The target is bacterial 2-amino-4-hydroxy-6-hydroxymethyldihydropteridine diphosphokinase.

Target sequence: MNEAYVLLGSNIEPEKNILLALSYLEQNFLVYDVSHTWQTKPVGSDAADFLNTAVMIETELDAYTLKERCLCHIEEQLGRVRQKDKNAPRTIDLDIIVFNGEVLDYNLYRYAHLILPFAELLPEYVDPETEKTLIELAEEHIKLNTAKKLKHLAPPV

Starting binder sequence: RRRTPEEAREAFADYIIDLFEELEESSGRSLDDLFEESPELYEVMAYFAERSPDAREFFARRLRR

All structures and outcomes here are computed predictions, judged at the binding interface rather than measured.

## Step 1

Problem: In the binder's first helix, Y15 packs against target L22, V34 and L153 to P156 and hydrogen-bonds to the target backbone, F20 touches target L19, and S26 touches target E15. Are Y to W at position 15, F to R at 20 and S to K at 26 together predicted to be beneficial, detrimental or neutral?

Solution: Strongly detrimental. No reliable binding pose emerges, so the cause is uncertain. The starting design remains the current lead.

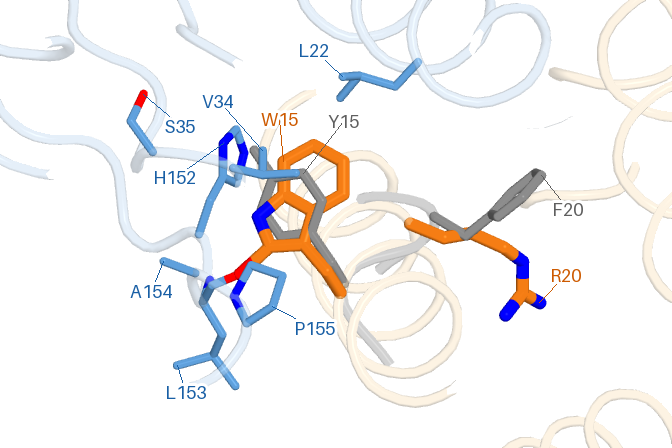
Positions 15 (Y to W) and 20 (F to R) near target L22, V34 and L153, with old side chains gray, new ones orange and target residues blue. These views use one predicted model apiece and draw its polar contacts as dashes; the text goes by what most predictions agree on, which may be fewer bonds.

## Step 2

Problem: Binder S26 touches target E15. In the third helix, E40 touches target L20, and L41 touches target K16 and L20. Is predicted binding impaired by S to P at position 26, E to I at 40 and L to I at 41?

Solution: Yes, severely, and the binder cannot be placed with confidence. Proline lacks the backbone NH that a helix uses, so it may distort the first helix.

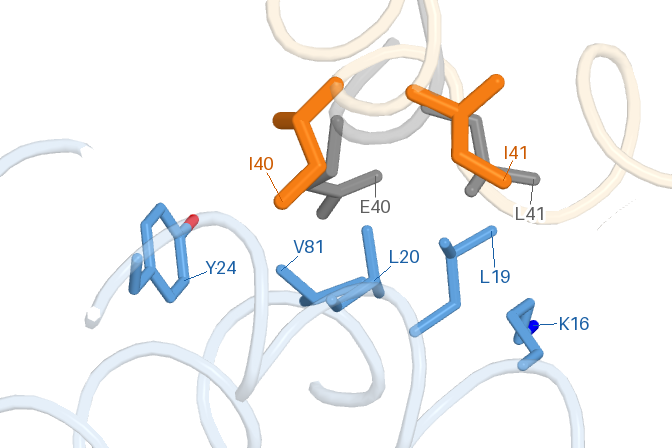
E to I at 40 and L to I at 41, with target K16, L19 and L20.

## Step 3

Problem: Beside the well-packed Y15, binder I16 grazes target L19 and S23, and binder L19 packs against target L19 and L153. Where do Y to V at position 15, I to K at 16 and L to E at 19 leave predicted binding relative to the current lead?

Solution: Far behind. K16 gains a salt bridge to target E26, but V15 reaches only target P155, and E19 brings negative charge near that same E26. Lost packing and repulsion probably outweigh the gain.

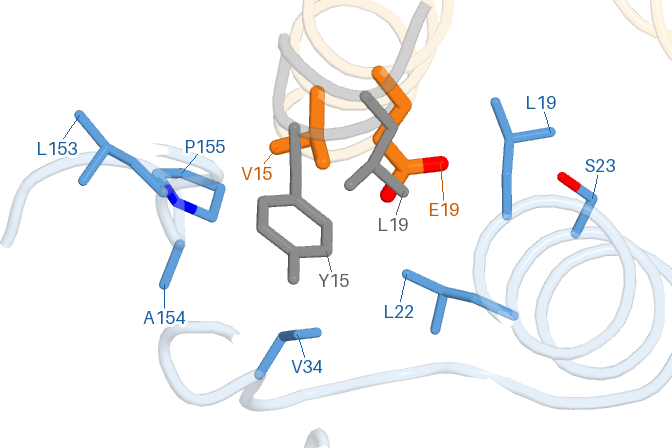
Y to V at 15 and L to E at 19, with target L19, L153 and P155.

## Step 4

Problem: Binder P5, early in the first helix, rests on target L30, while I16 grazes target L19 and S23. Do P to T at position 5 and I to Y at 16 disrupt the modelled association?

Solution: Yes, badly, leaving no dependable pose. A tyrosine ring may crowd position 16, though the substitutions are not separated.

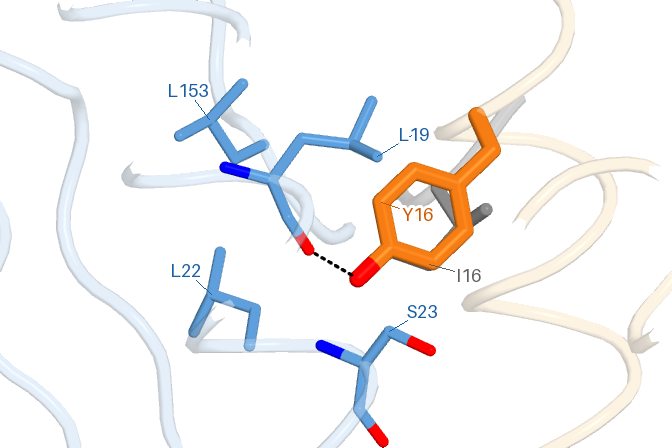
I to Y at 16, with target L19, L22 and S23.

## Step 5

Problem: In the binder's opening loop, R2 forms salt bridges with target E3 and E58. Binder L19 packs against target L19 and L153, and third-helix Y47 against target Q27. Which predicted label fits R to Y at position 2, L to I at 19 and Y to T at 47: beneficial, detrimental or neutral?

Solution: Detrimental, by a wide margin. I19 keeps its partners, but Y2 and T47 lose hold of the target. Those losses likely matter more than a new salt bridge from binder R51 to target E26.

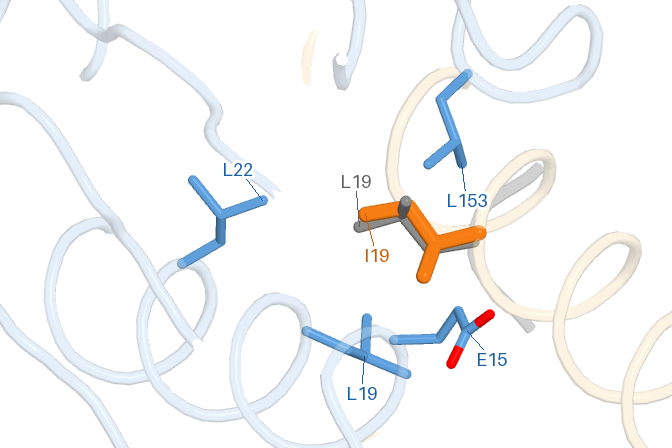
L to I at 19, with target L19 and L153.

## Step 6

Problem: Binder Y15 spans target L22, V34 and L153 to P156, while D18 only brushes target H152 and A154. Is predicted binding impaired by Y to R at position 15 and D to E at 18?

Solution: Not at all; it is enhanced, and this variant becomes the current lead. The binder shifts, with R15 lying along target V34, S35 and H36, and E18 against target K151 and H152. Binder R3 gains a salt bridge to target D33, and I16 and I17 reach target L22 and H152, respectively. Long side chains with charged tips may suit this partly polar surface, though neither substitution can be credited alone.

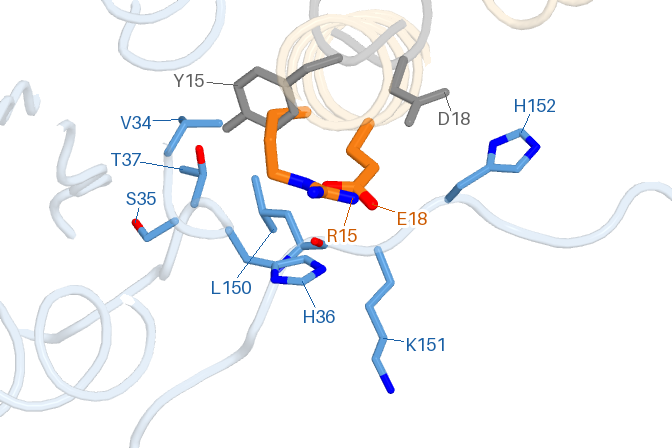
Y to R at 15 and D to E at 18, with target V34, H36, K151 and H152.

## Step 7

Problem: Binder R2 pairs with target E3 and E58, first-helix F12 packs against target L22, E26, V31 and V34, and Y47 meets target E26 and Q27. Where do R to Y at position 2, F to D at 12 and Y to T at 47 stand against the current lead in predicted binding?

Solution: Far behind, without a trustworthy pose. Aspartate seems ill suited to a mostly hydrophobic patch bordered by an acid, but the other substitutions also featured in step 5's loss.

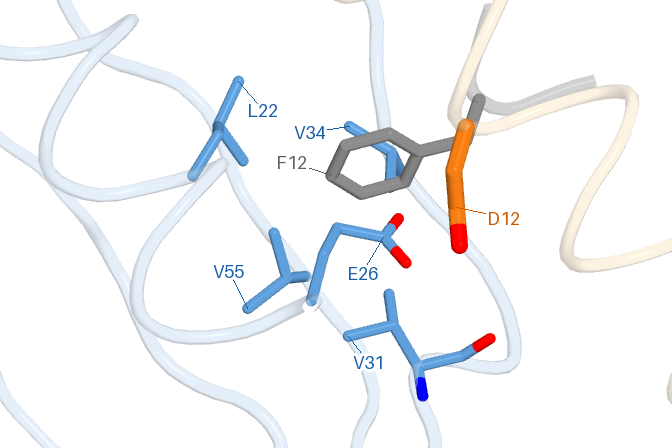
F to D at 12, with target L22, E26, V31 and V34.

## Step 8

Problem: Binder L19 now packs against target I18, L19 and T37, E22 touches target L150 and the like-charged E15, and Y47 meets target E26 and Q27. Do L to Y at position 19, E to D at 22 and Y to H at 47 disrupt the modelled association?

Solution: Yes, greatly. Y19, D22 and H47 all find hydrogen bonds, but the binder moves and R15 leaves target S35 and H36. The ring at 19 may be too bulky for the earlier fit.

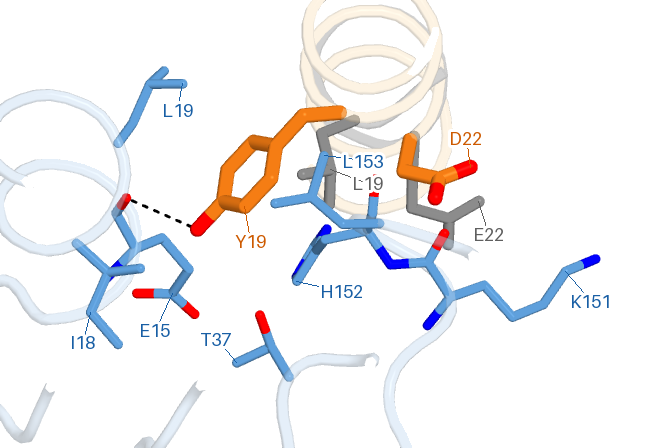
L to Y at 19 and E to D at 22 near target E15, L19 and H152, with the old binder laid onto the new pose.

## Step 9

Problem: Binder L23 touches target E15, L41 packs against target K16, L19 and L20, and fourth-helix R61 has no stable contact. Are L to A at position 23, L to M at 41 and R to K at 61 predicted to be beneficial, detrimental or neutral?

Solution: Strongly detrimental. A23 scarcely reaches target E15, M41 loses target K16, and K61 stays unengaged. Thinner packing on this target helix is a plausible cause.

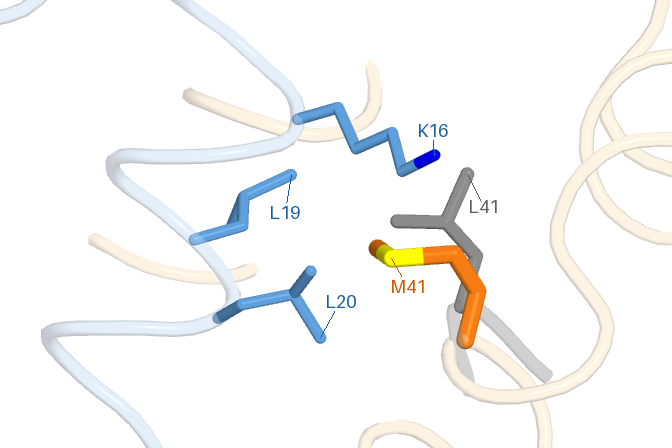
L to M at 41, with target K16, L19 and L20.

## Step 10

Problem: Binder R3 forms a salt bridge with target D33, while fourth-helix F58 has no lasting target contact. Is predicted binding impaired by R to G at position 3 and F to T at 58?

Solution: Yes, severely. G3 merely brushes target Y32, the pose shifts, and binder R15 loses target S35 and H36. The salt bridge may anchor the pose, or F58 may support the binder's own fold.

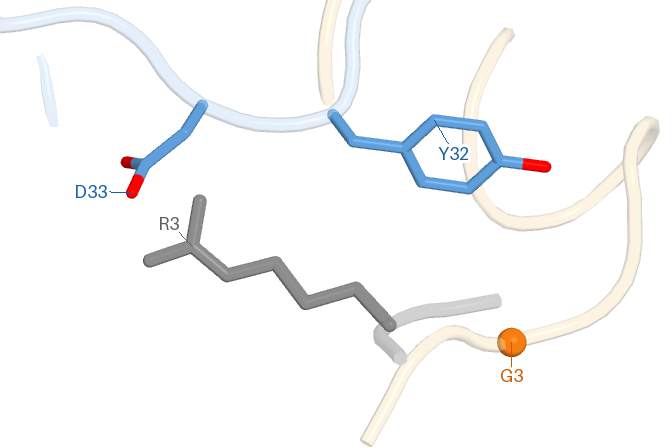
R to G at 3, with target Y32 and D33.

## Step 11

Problem: In the first helix, binder A8 rests on target Y32, and binder L19 on target I18, L19 and T37. Where do A to Y at position 8 and L to F at 19 put predicted binding relative to the current lead?

Solution: Far behind. Y8 hydrogen-bonds to target D33, and F19 packs against target K16 and L19, but the binder shifts and both F12 and R15 lose target V34. The added rings probably push the helix out of place.

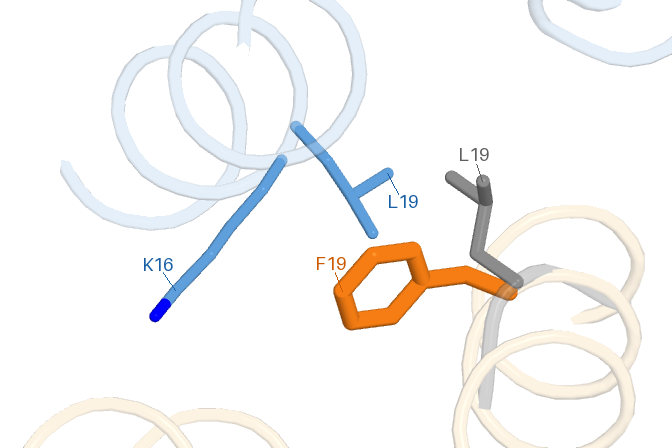
L to F at 19 near target K16 and L19, with the old binder laid onto the new pose.

## Step 12

Problem: Binder F12 covers target L22, E26, V31 and V34, E18 meets target K151 and H152, and L23 touches target E15. Do F to L at position 12, E to R at 18 and L to W at 23 disrupt the modelled association?

Solution: No, it is about unchanged, and the current lead stays. L12 keeps the same partners, suggesting that an aliphatic side chain can serve here. R18 loses target K151 while W23 adds target K16 and L19, so losses and gains may cancel.

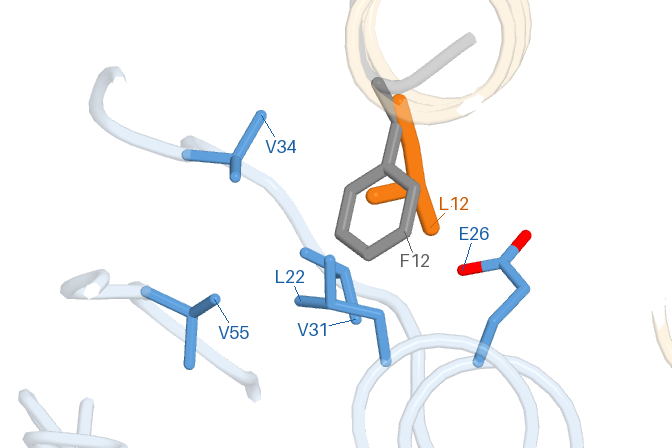
F to L at 12, with target L22, E26, V31 and V34.

## Step 13

Problem: Binder S26 hydrogen-bonds to target E15, and L41 packs against target K16, L19 and L20. Which predicted label fits S to Q at position 26 and L to P at 41: beneficial, detrimental or neutral?

Solution: Heavily detrimental. Q26 loses the hydrogen bond, and P41 only skims target K16 and L20. Proline probably removes useful packing and may also strain the third helix.

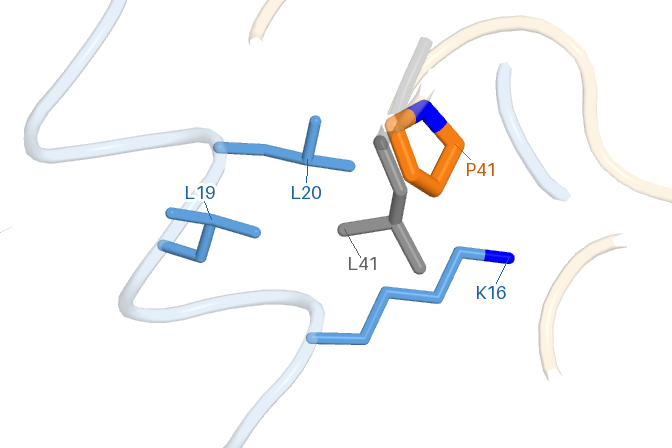
L to P at 41, with target K16, L19 and L20.

## Step 14

Problem: Binder R3 pairs with target D33, while F20 and L41 both press on target L19. Is predicted binding impaired by R to W at position 3, F to I at 20 and L to E at 41?

Solution: Yes, drastically, and no credible pose remains. Tryptophan cannot form the salt bridge, and glutamate puts charge against leucines, so either could contribute.

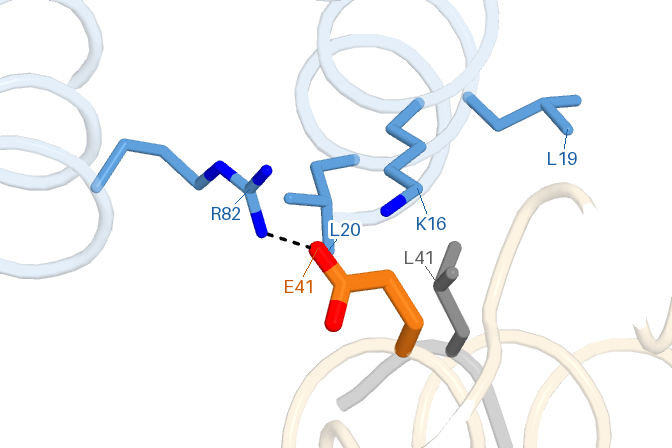
L to E at 41, with target K16, L19 and L20.

## Step 15

Problem: Binder F12 covers the patch around target V31, I17 touches target H152, and E40 touches target L20. Where do F to E at position 12, I to Y at 17 and E to M at 40 stand against the current lead in predicted binding?

Solution: Far behind, with the binder's placement uncertain. As in step 7, an acid at 12 may be repelled by target E26 and pack poorly against its hydrophobic neighbours.

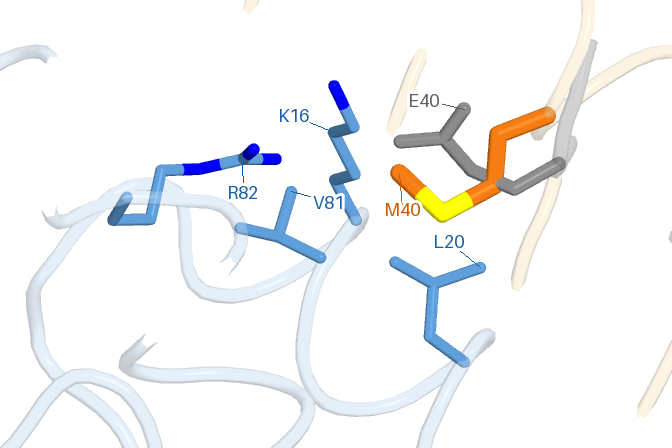
E to M at 40 near target K16 and L20, with the variant laid onto the earlier design's pose.

## Step 16

Problem: Binder R1, in the opening loop, has no stable contact. In the first helix, A11 barely reaches target V34, and E22 lies against target L150 and the like-charged E15. Do R to H at position 1, A to L at 11 and E to S at 22 disrupt the modelled association?

Solution: No, association is promoted, and this variant becomes the current lead. H1 stays unengaged, L11 packs against target V34, and S22 hydrogen-bonds to target E15. Fuller hydrophobic packing and relief of repulsion probably both help.

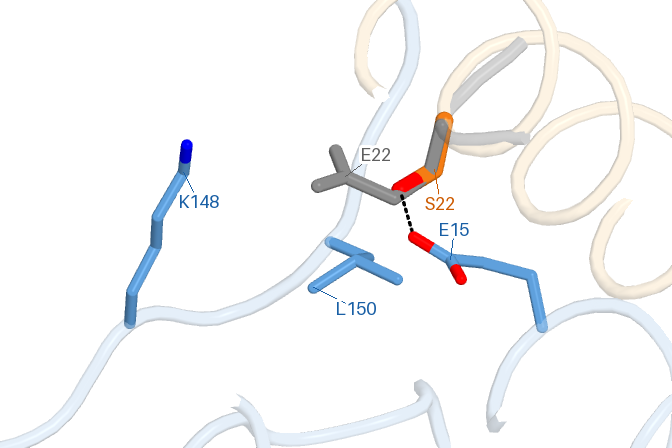
E to S at 22, with target E15 and L150.

## Step 17

Problem: Binder I16 packs against target L19 and L22, loop residue S30 has no lasting contact, and Y47 meets target E26 and Q27. Are I to V at position 16, S to T at 30 and Y to M at 47 predicted to be beneficial, detrimental or neutral?

Solution: Neutral, so the current lead stays. V16 loses target L22, M47 adds target S23, and binder R51 pairs with target E26. These small trades seem to balance.

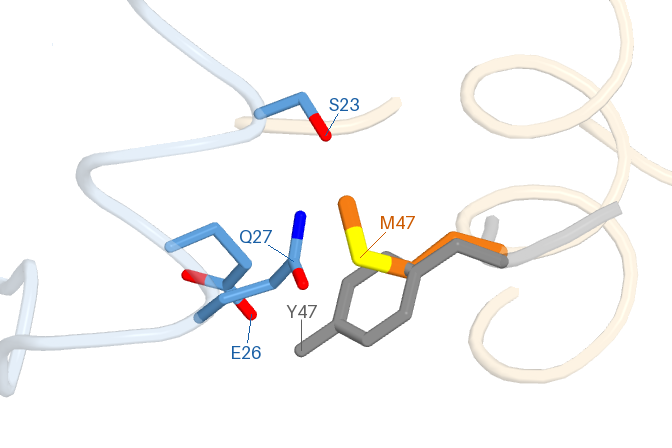
Y to M at 47, with target S23, E26 and Q27.

## Step 18

Problem: Binder Y47 meets target E26 and Q27, while fourth-helix R62 has no stable contact. Is predicted binding impaired by Y to M at position 47 and R to K at 62?

Solution: No, it is preserved, and the current lead is kept. M47 again reaches target S23 as binder F48 loses it, and K62 stays unengaged. Flexible methionine apparently covers this surface about as well as tyrosine.

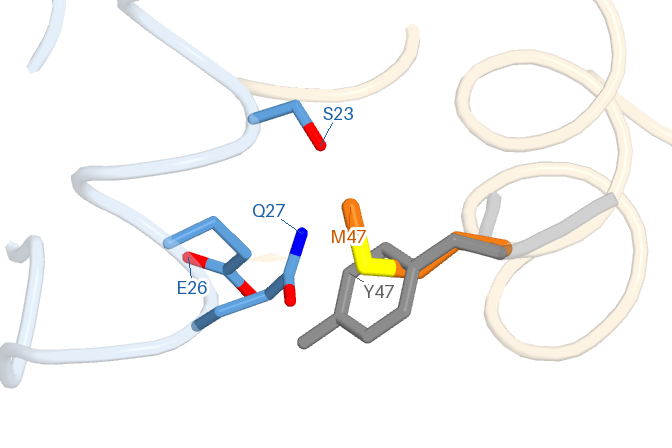
Y to M at 47, beside target S23, E26 and Q27.

## Step 19

Problem: Binder F12 covers target L22, E26, V31 and V34. In the third helix, L41 touches target K16 and L19, and F48 touches target S23 and E26. Where do F to R at position 12, L to Y at 41 and F to T at 48 leave predicted binding relative to the current lead?

Solution: Behind. R12 forms a salt bridge with target E26 but loses target L22, Y41 keeps only target K16, and T48 disengages. The charge pair probably cannot repay the lost packing.

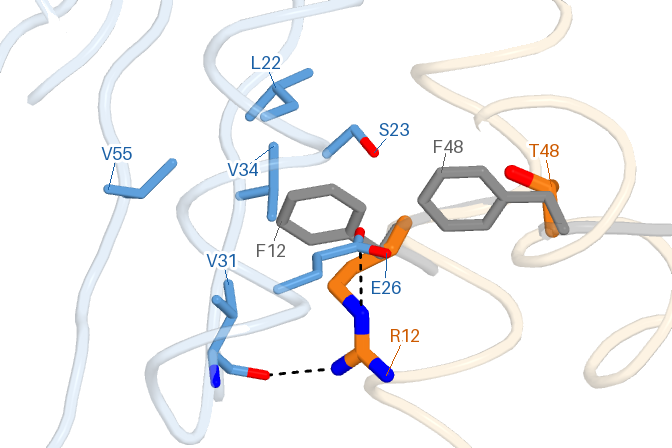
F to R at 12 and F to T at 48, with target L22, S23 and E26.

## What the predictions favor

The best design comes from step 16 and carries forward the substitutions of step 6.

Final binder sequence: HRRTPEEARELFADRIIELFESLEESSGRSLDDLFEESPELYEVMAYFAERSPDAREFFARRLRR

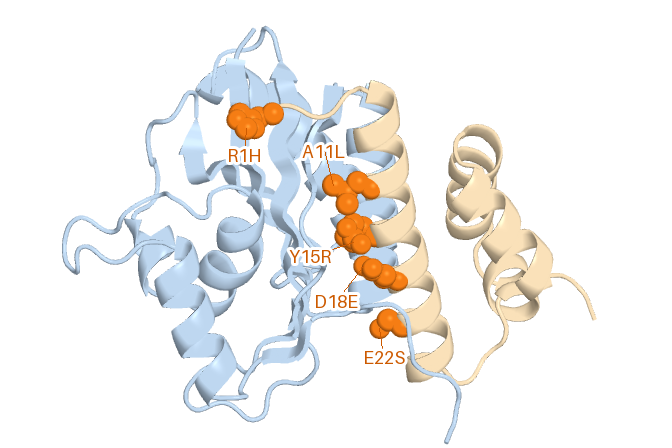
The final complex, with the target pale blue, the binder pale orange and side chains that differ from the start as orange spheres.

The binder's first and third helices carry the interface, although combined substitutions leave each position's role an inference. The predictions favor hydrophobic side chains against target L19, L22, V31 and V34: leucine at binder positions 11, 19 and 41, and phenylalanine or leucine at 12. Tyrosine or methionine at 47, with phenylalanine at 48, covers the surface around target E26.

At the polar edges, they favor arginine at 3 for target D33, arginine at 15 along target V34 to H36, a long side chain at 18 against target H152, and serines at 22 and 26 to hydrogen-bond with target E15.

They disfavor charges at 12, rings or acids at 19, replacements for leucine at 41, prolines at 26 or 41, and new hydrogen bonds gained at the cost of established packing.